The target is a bacterial protein containing a methylated-DNA-[protein]-cysteine S-methyltransferase DNA-binding domain, and the binder is a nanobody (VHH).

Target sequence: MPTVSPSIRQKIYALVSRIPEGTVATYGQIAERVGMGPRQVGRALAEMPKGVACPWHRVINARGEVSLRSGSKVAHLKQQRLLEREGVVFRNGRVDLEVYRWHPDV

Starting nanobody: QVQLVETGGGLVQPGGSLKLSCAASGSVSNIFQMGWYRQAPGKQRELVATMTRDDVINSEDSVKGRFTISRDNAKNTVYLQMNSLKPEDTAVYYCNARVVSRRNYNYWGQGTQVTVSS

Residues are numbered sequentially along each chain, not by an antibody scheme. The site on the target includes a helix end and loop at E84–R91, a helical stretch at V99 and Y100, and loop residues G22 and V106. All structures and effects on binding come from a computer model, not from measurement.

## Design 1: N58→D

N58→D makes the starting nanobody less likely to bind, by the model. Binder N58, in CDR2, hydrogen-bonds to the backbone of target E84, whereas the variant cannot be placed with confidence. Aspartate lacks the amide's hydrogen-bond donor and may be repelled by that glutamate.

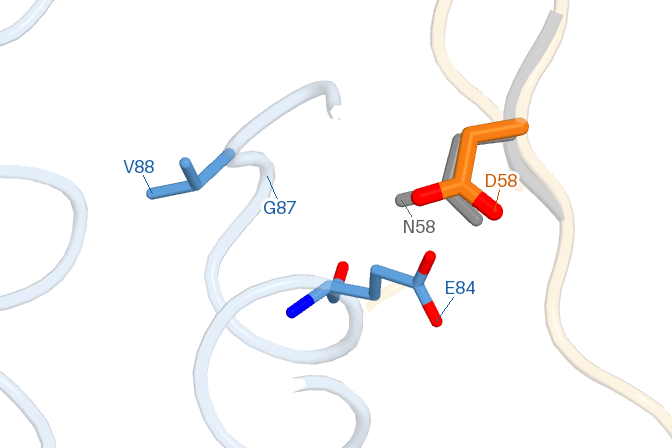
N58→D near target E84, G87 and V88, with the variant laid onto the earlier pose (old side chain gray, new orange, target blue). Each close-up shows one of several predicted models, with close polar atoms joined by dashes; the text counts only contacts that most of the models share.

## Design 2: N104→G

With N104→G, the model finds binding less likely. Binder N104, in CDR3, hydrogen-bonds to the backbone of target V99. Glycine has no side chain to do so, and no reliable pose emerges.

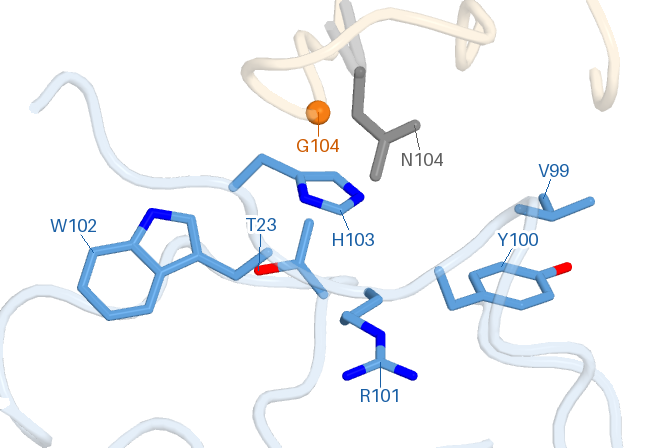
N104→G near target V99, Y100 and R101.

## Design 3: R98→K

R98→K lowers the predicted chance of binding. Binder R98, in CDR3, rests against target G22 and hydrogen-bonds to its backbone. Lysine keeps the charge but leaves the pose uncertain, suggesting that arginine's broad, flat guanidinium group matters.

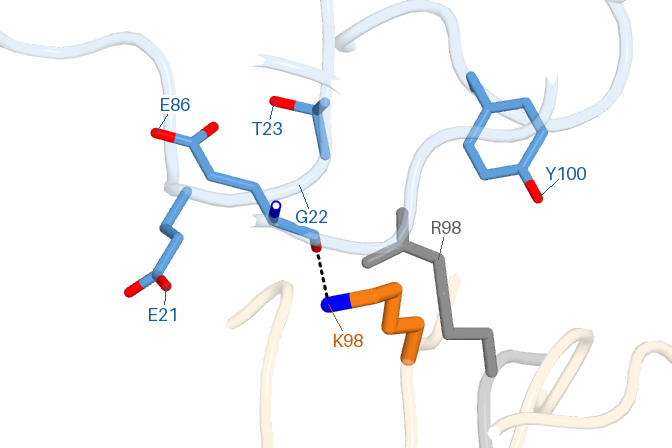
R98→K near target E21, G22 and E86.

## Design 4: R98→Y

The R98→Y variant is less likely to bind, by the model. No dependable pose is found, and a rigid, neutral ring probably cannot reproduce arginine's hold on target G22.

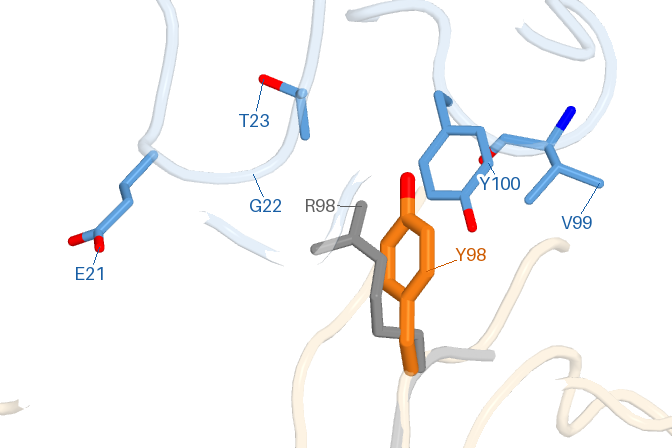
R98→Y, laid onto the earlier pose, near target G22, V99 and Y100.

## Design 5: V100→W

After V100→W, binding is predicted to be less likely. Binder V100, in CDR3, packs against target V99. The variant's placement is unresolved, perhaps because tryptophan is too bulky here.

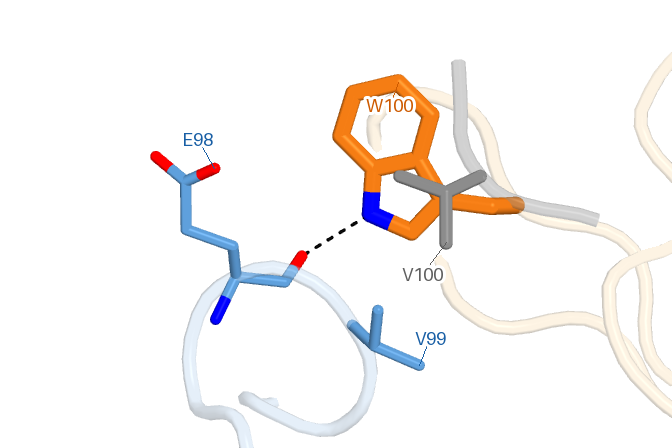
V100→W near target E98 and V99.

## Design 6: N104→A

N104→A leaves the nanobody less likely to bind in the model, with no settled pose. Alanine restricts the loop more than glycine but cannot bond to target V99 through its side chain either, which points to the missing amide as the problem.

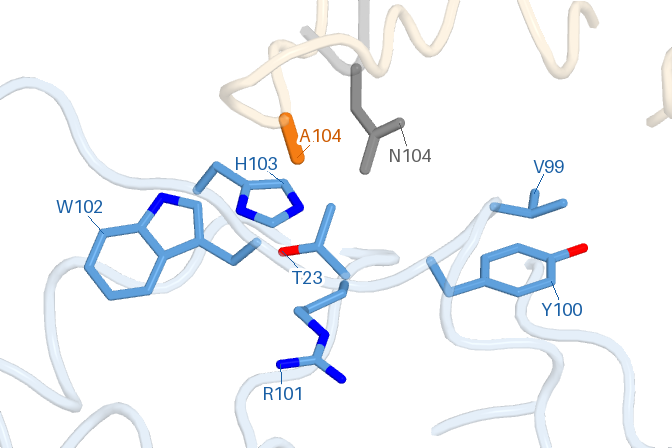
N104→A near target V99, Y100 and R101.

## Design 7: Q33→Y/N104→L

The model rates Q33→Y/N104→L less likely to bind. Binder Q33, in CDR1, hydrogen-bonds to target Y100 and the G87 backbone, while binder N104 holds the target V99 backbone. Both amides are removed and the pose becomes uncertain, so neither swap can be singled out.

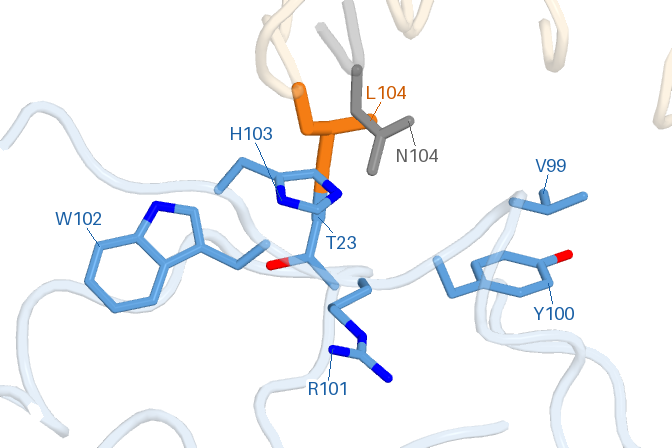
N104→L near target V99, Y100 and R101.

## Design 8: F32→L

F32→L reduces the modelled likelihood of binding. Binder F32, in CDR1, lies against target V99 and Y100. Leucine is also hydrophobic, and without a trustworthy pose the contacts do not explain the drop.

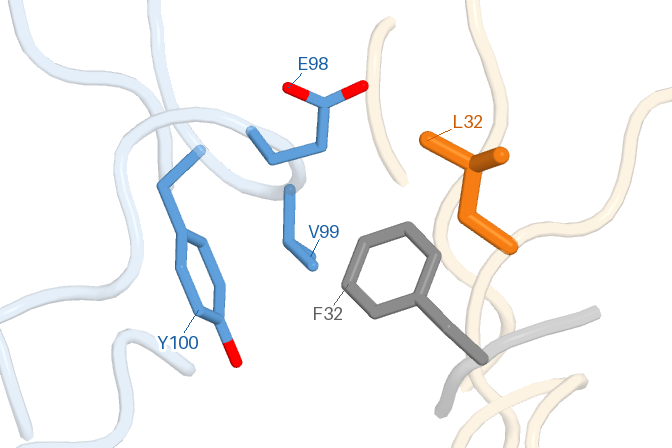
F32→L near target E98, V99 and Y100.

## Design 9: N58→L

N58→L is far more likely to bind, by the model, and becomes the best design so far. The hydrogen bond to the target E84 backbone gives way to packing against target E84, G87 and V89. Glycine and valine present a largely nonpolar patch, which leucine probably covers better than a polar side chain. Elsewhere, binder T52 gains a hydrogen bond to target R91, and binder Y105 packs against target T23 and W102.

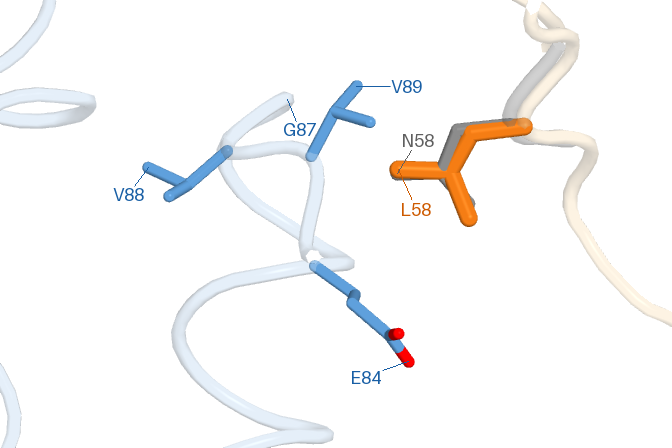
N58→L near target E84, G87 and V89.

## Design 10: L58→H

Against the N58→L design, L58→H is predicted to be less likely to bind. Histidine touches target E84 but not G87 or V89, and binder Y105 loses its packing with target W102. The flat, polar ring appears to fit the patch less well.

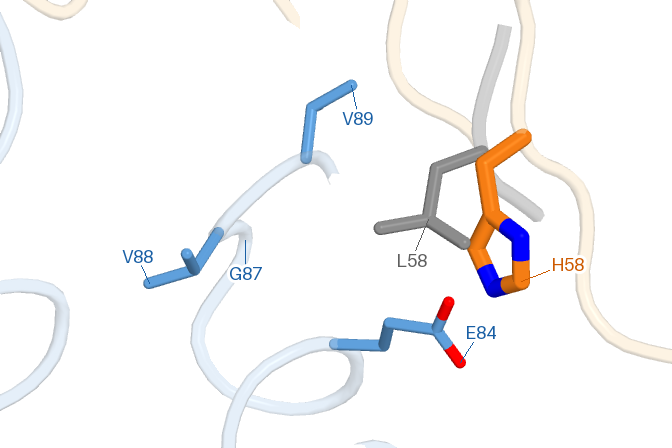
L58→H near target E84, G87 and V89.

## Design 11: Q33→E/L58→Y

Q33→E/L58→Y makes binding far less likely in the model, and no credible pose remains. Glutamate lacks the donor that binder Q33 probably offers the target G87 backbone, and tyrosine may be too large for leucine's patch. Either swap, or both, could be responsible.

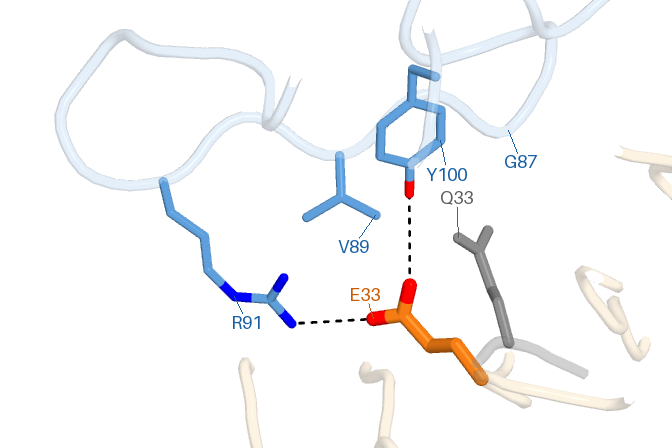
Q33→E near target G87, V89 and Y100.

## Design 12: R98→Y

On the N58→L background, R98→Y gives a lower predicted likelihood of binding. Arginine here hydrogen-bonds to the target G22 and E86 backbones and packs against G22 and Y100. Tyrosine instead bonds to the target V99 backbone and packs against V99 and Y100.

Binder R103 and N104 gain hydrogen bonds to the target backbone, but binder T52 loses target V89 and R91, and binder Y105 loses target T23. The new contacts apparently do not replace arginine's bridge across the site.

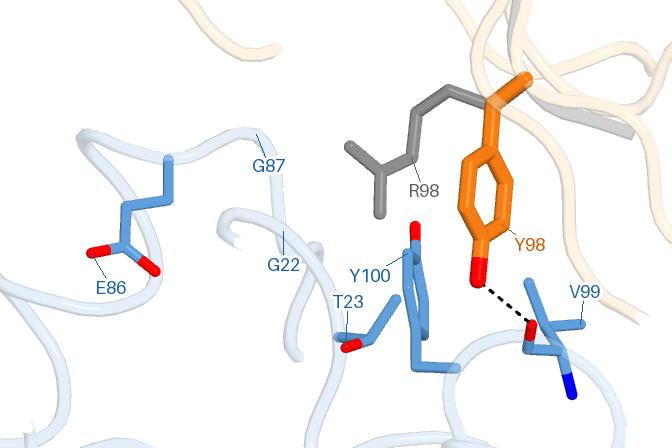
R98→Y near target G22, E86, V99 and Y100.

## Design 13: L58→I/R98→K

By the model, L58→I/R98→K is less likely to bind than the best design so far. Isoleucine retains only target V89 from leucine's patch. Lysine keeps the bond to the target E86 backbone and packs against G87, but gives up G22 and Y100. Binder N106 gains a bond to the target E21 backbone, while binder T52 loses target R91. Both swaps shed contacts, and their effects cannot be separated.

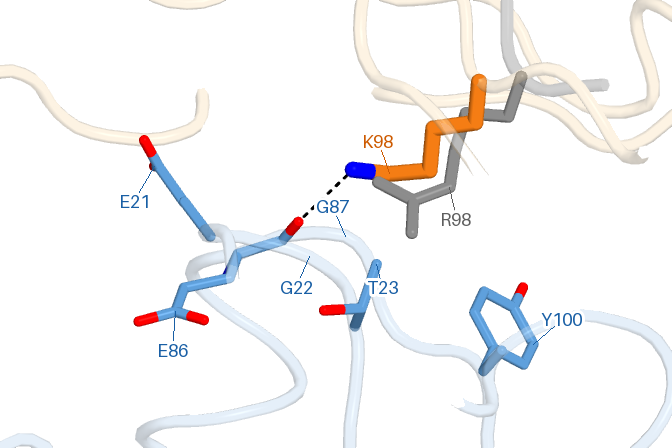
R98→K near target G22, E86, G87 and Y100.

## Design 14: F32→V/Y105→E

F32→V/Y105→E is more likely to bind, by the model, and is carried forward with N58→L. Valine keeps the packing with target V99 but not Y100. Binder Y105, in CDR3, packs against target T23 and W102 and bonds to the H103 backbone, whereas glutamate makes no lasting contact.

Binder N104 gains bonds to the target E98 and R101 backbones, and binder L47 meets target G87, although binder R98 loses its packing with target G22 and its bond to E86. Smaller side chains may let CDR3 settle differently, but neither swap can be credited alone.

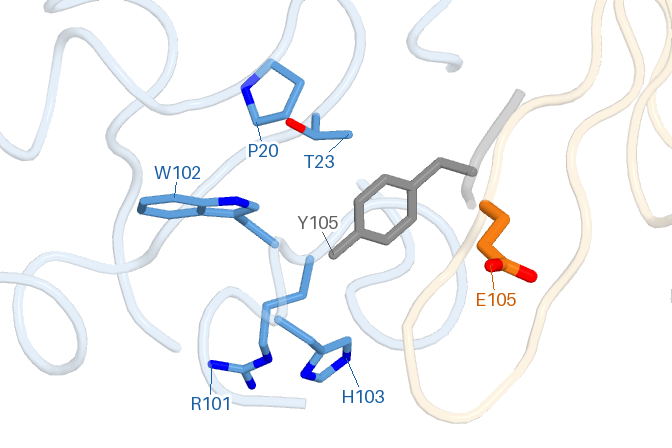
Y105→E near target T23, W102 and H103.

## Design 15: V56→P

Adding V56→P makes predicted binding less likely. Binder V56, in CDR2, packs against target V89, while proline has no stable contact. Binder I57 picks up target V89, and the salt bridge to target R91 passes from binder D54 to D55. Binder L58 loses target E84 and G87, suggesting that proline reshapes the loop at leucine's expense.

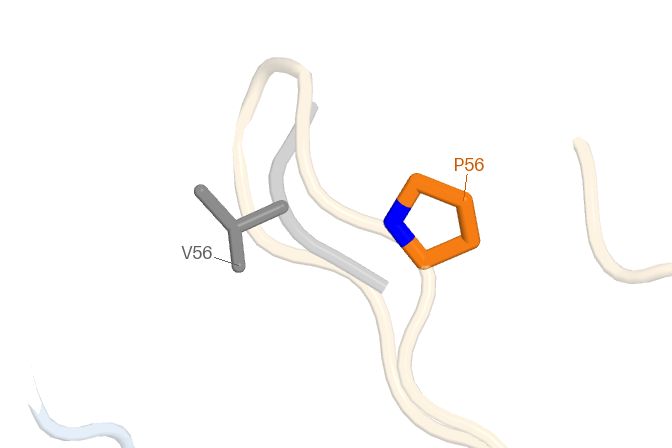
V56→P, with the old binder laid onto the new pose and no target residue near enough to draw.

## Design 16: N106→Q

With N106→Q, the nanobody is more likely to bind in the model, and this becomes the best design so far. Asparagine at this CDR3 position has no consistent contact, but glutamine hydrogen-bonds to the target E21 backbone, probably thanks to its extra methylene. The binder's framework also gains contacts: R45 forms a salt bridge with target E21, Y37 packs against target E86, and L47 makes a backbone-to-backbone hydrogen bond with target R85.

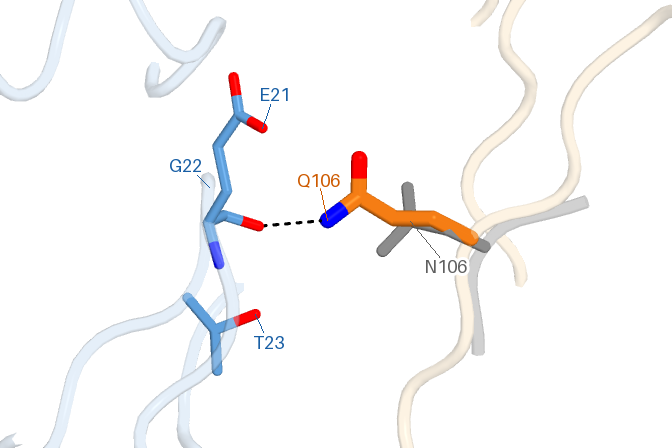
N106→Q near target E21, G22 and T23.

## Design 17: R98→G

The model judges R98→G far less likely to bind. In the best design so far, arginine again bonds to the target G22 and E86 backbones and packs against G22 and Y100. Glycine keeps none of this. Binder R45 and Q106 also lose target E21, so arginine probably helps hold that loop within their reach.

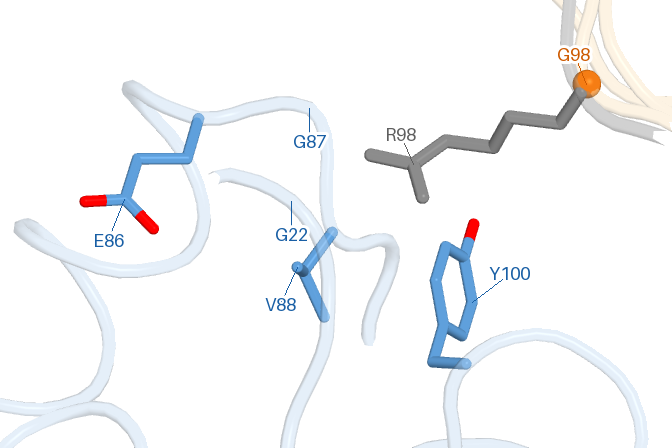
R98→G near target G22, E86 and Y100.

## Design 18: T50→V/N104→Y

For T50→V/N104→Y, the computed likelihood of binding falls sharply. Binder position 50, in CDR2, only grazes target G87 and V89 with either residue. Binder N104 bonds to the target E98, V99 and R101 backbones, whereas tyrosine holds no regular contact. Binder L47 also loses its bond to target R85. The lost asparagine is the likelier cause, though this design does not isolate it.

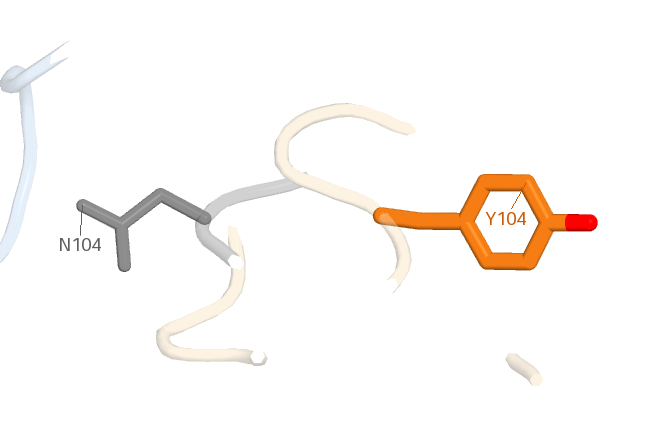
N104→Y, with the old binder laid onto the new pose and no target residue near enough to draw.

## Design 19: N104→G

N104→G is less likely to bind than the best design so far, by the model. The bonds to the target E98, V99 and R101 backbones disappear, and binder V32 loses target V99. Binder R98 gains packing with target V99 but loses its G22 packing and E86 bond. The amide thus appears to steady neighbouring contacts too.

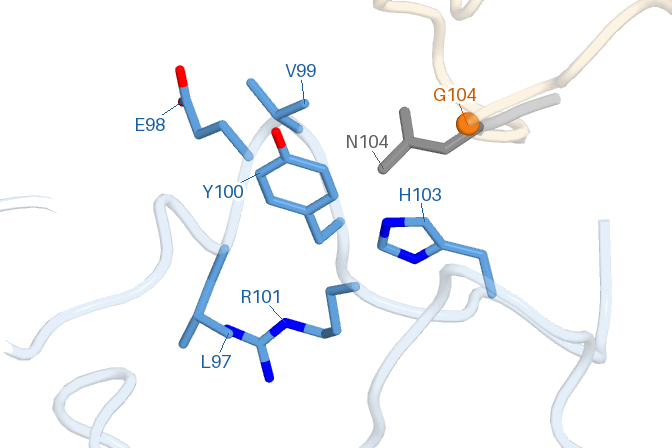
N104→G near target E98, V99 and R101.

## What the predictions favor

The best design overall is design 16, carrying F32→V/N58→L/Y105→E/N106→Q. By the model, it is far more likely to bind than the starting nanobody, and its interface is confidently predicted.

Final nanobody: QVQLVETGGGLVQPGGSLKLSCAASGSVSNIVQMGWYRQAPGKQRELVATMTRDDVILSEDSVKGRFTISRDNAKNTVYLQMNSLKPEDTAVYYCNARVVSRRNEQYWGQGTQVTVSS

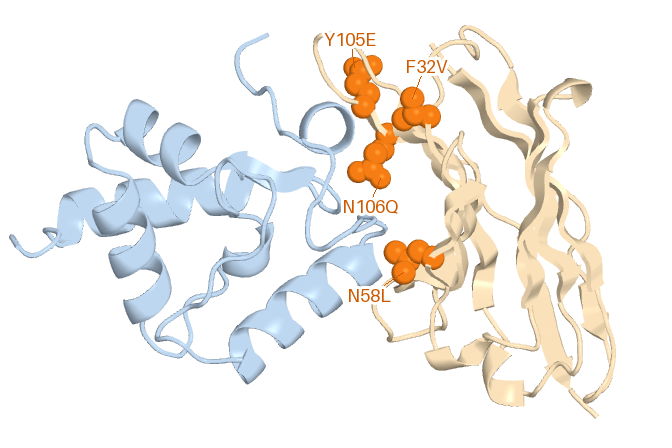
The final complex, with the target pale blue, the binder pale orange and the changed side chains as orange spheres.

The predictions favor polar side chains that reach this target's exposed backbone. Binder position 98 wants arginine, spanning target G22, E86 and Y100. Position 104 wants asparagine, whose compact amide engages the target E98, V99 and R101 backbones, and position 106 prefers the longer glutamine for target E21. Binder Q33 bonds to target G87 and Y100, though it is only ever swapped alongside another residue.

For packing, the model favors leucine at binder position 58, over target E84, G87 and V89, with binder V32 and V100 against target V99. Binder T52 and D54 hold target R91, and framework Y37, R45 and L47 contact target E86, E21 and R85, respectively, though none of these is tested by a swap. Binder V32 and E105 are supported only as a pair.

The predictions argue against replacing binder R98, even with lysine, or removing the amide of binder N104. They also disfavor aspartate or histidine at binder position 58, leucine at 32, tryptophan at 100 and proline at 56.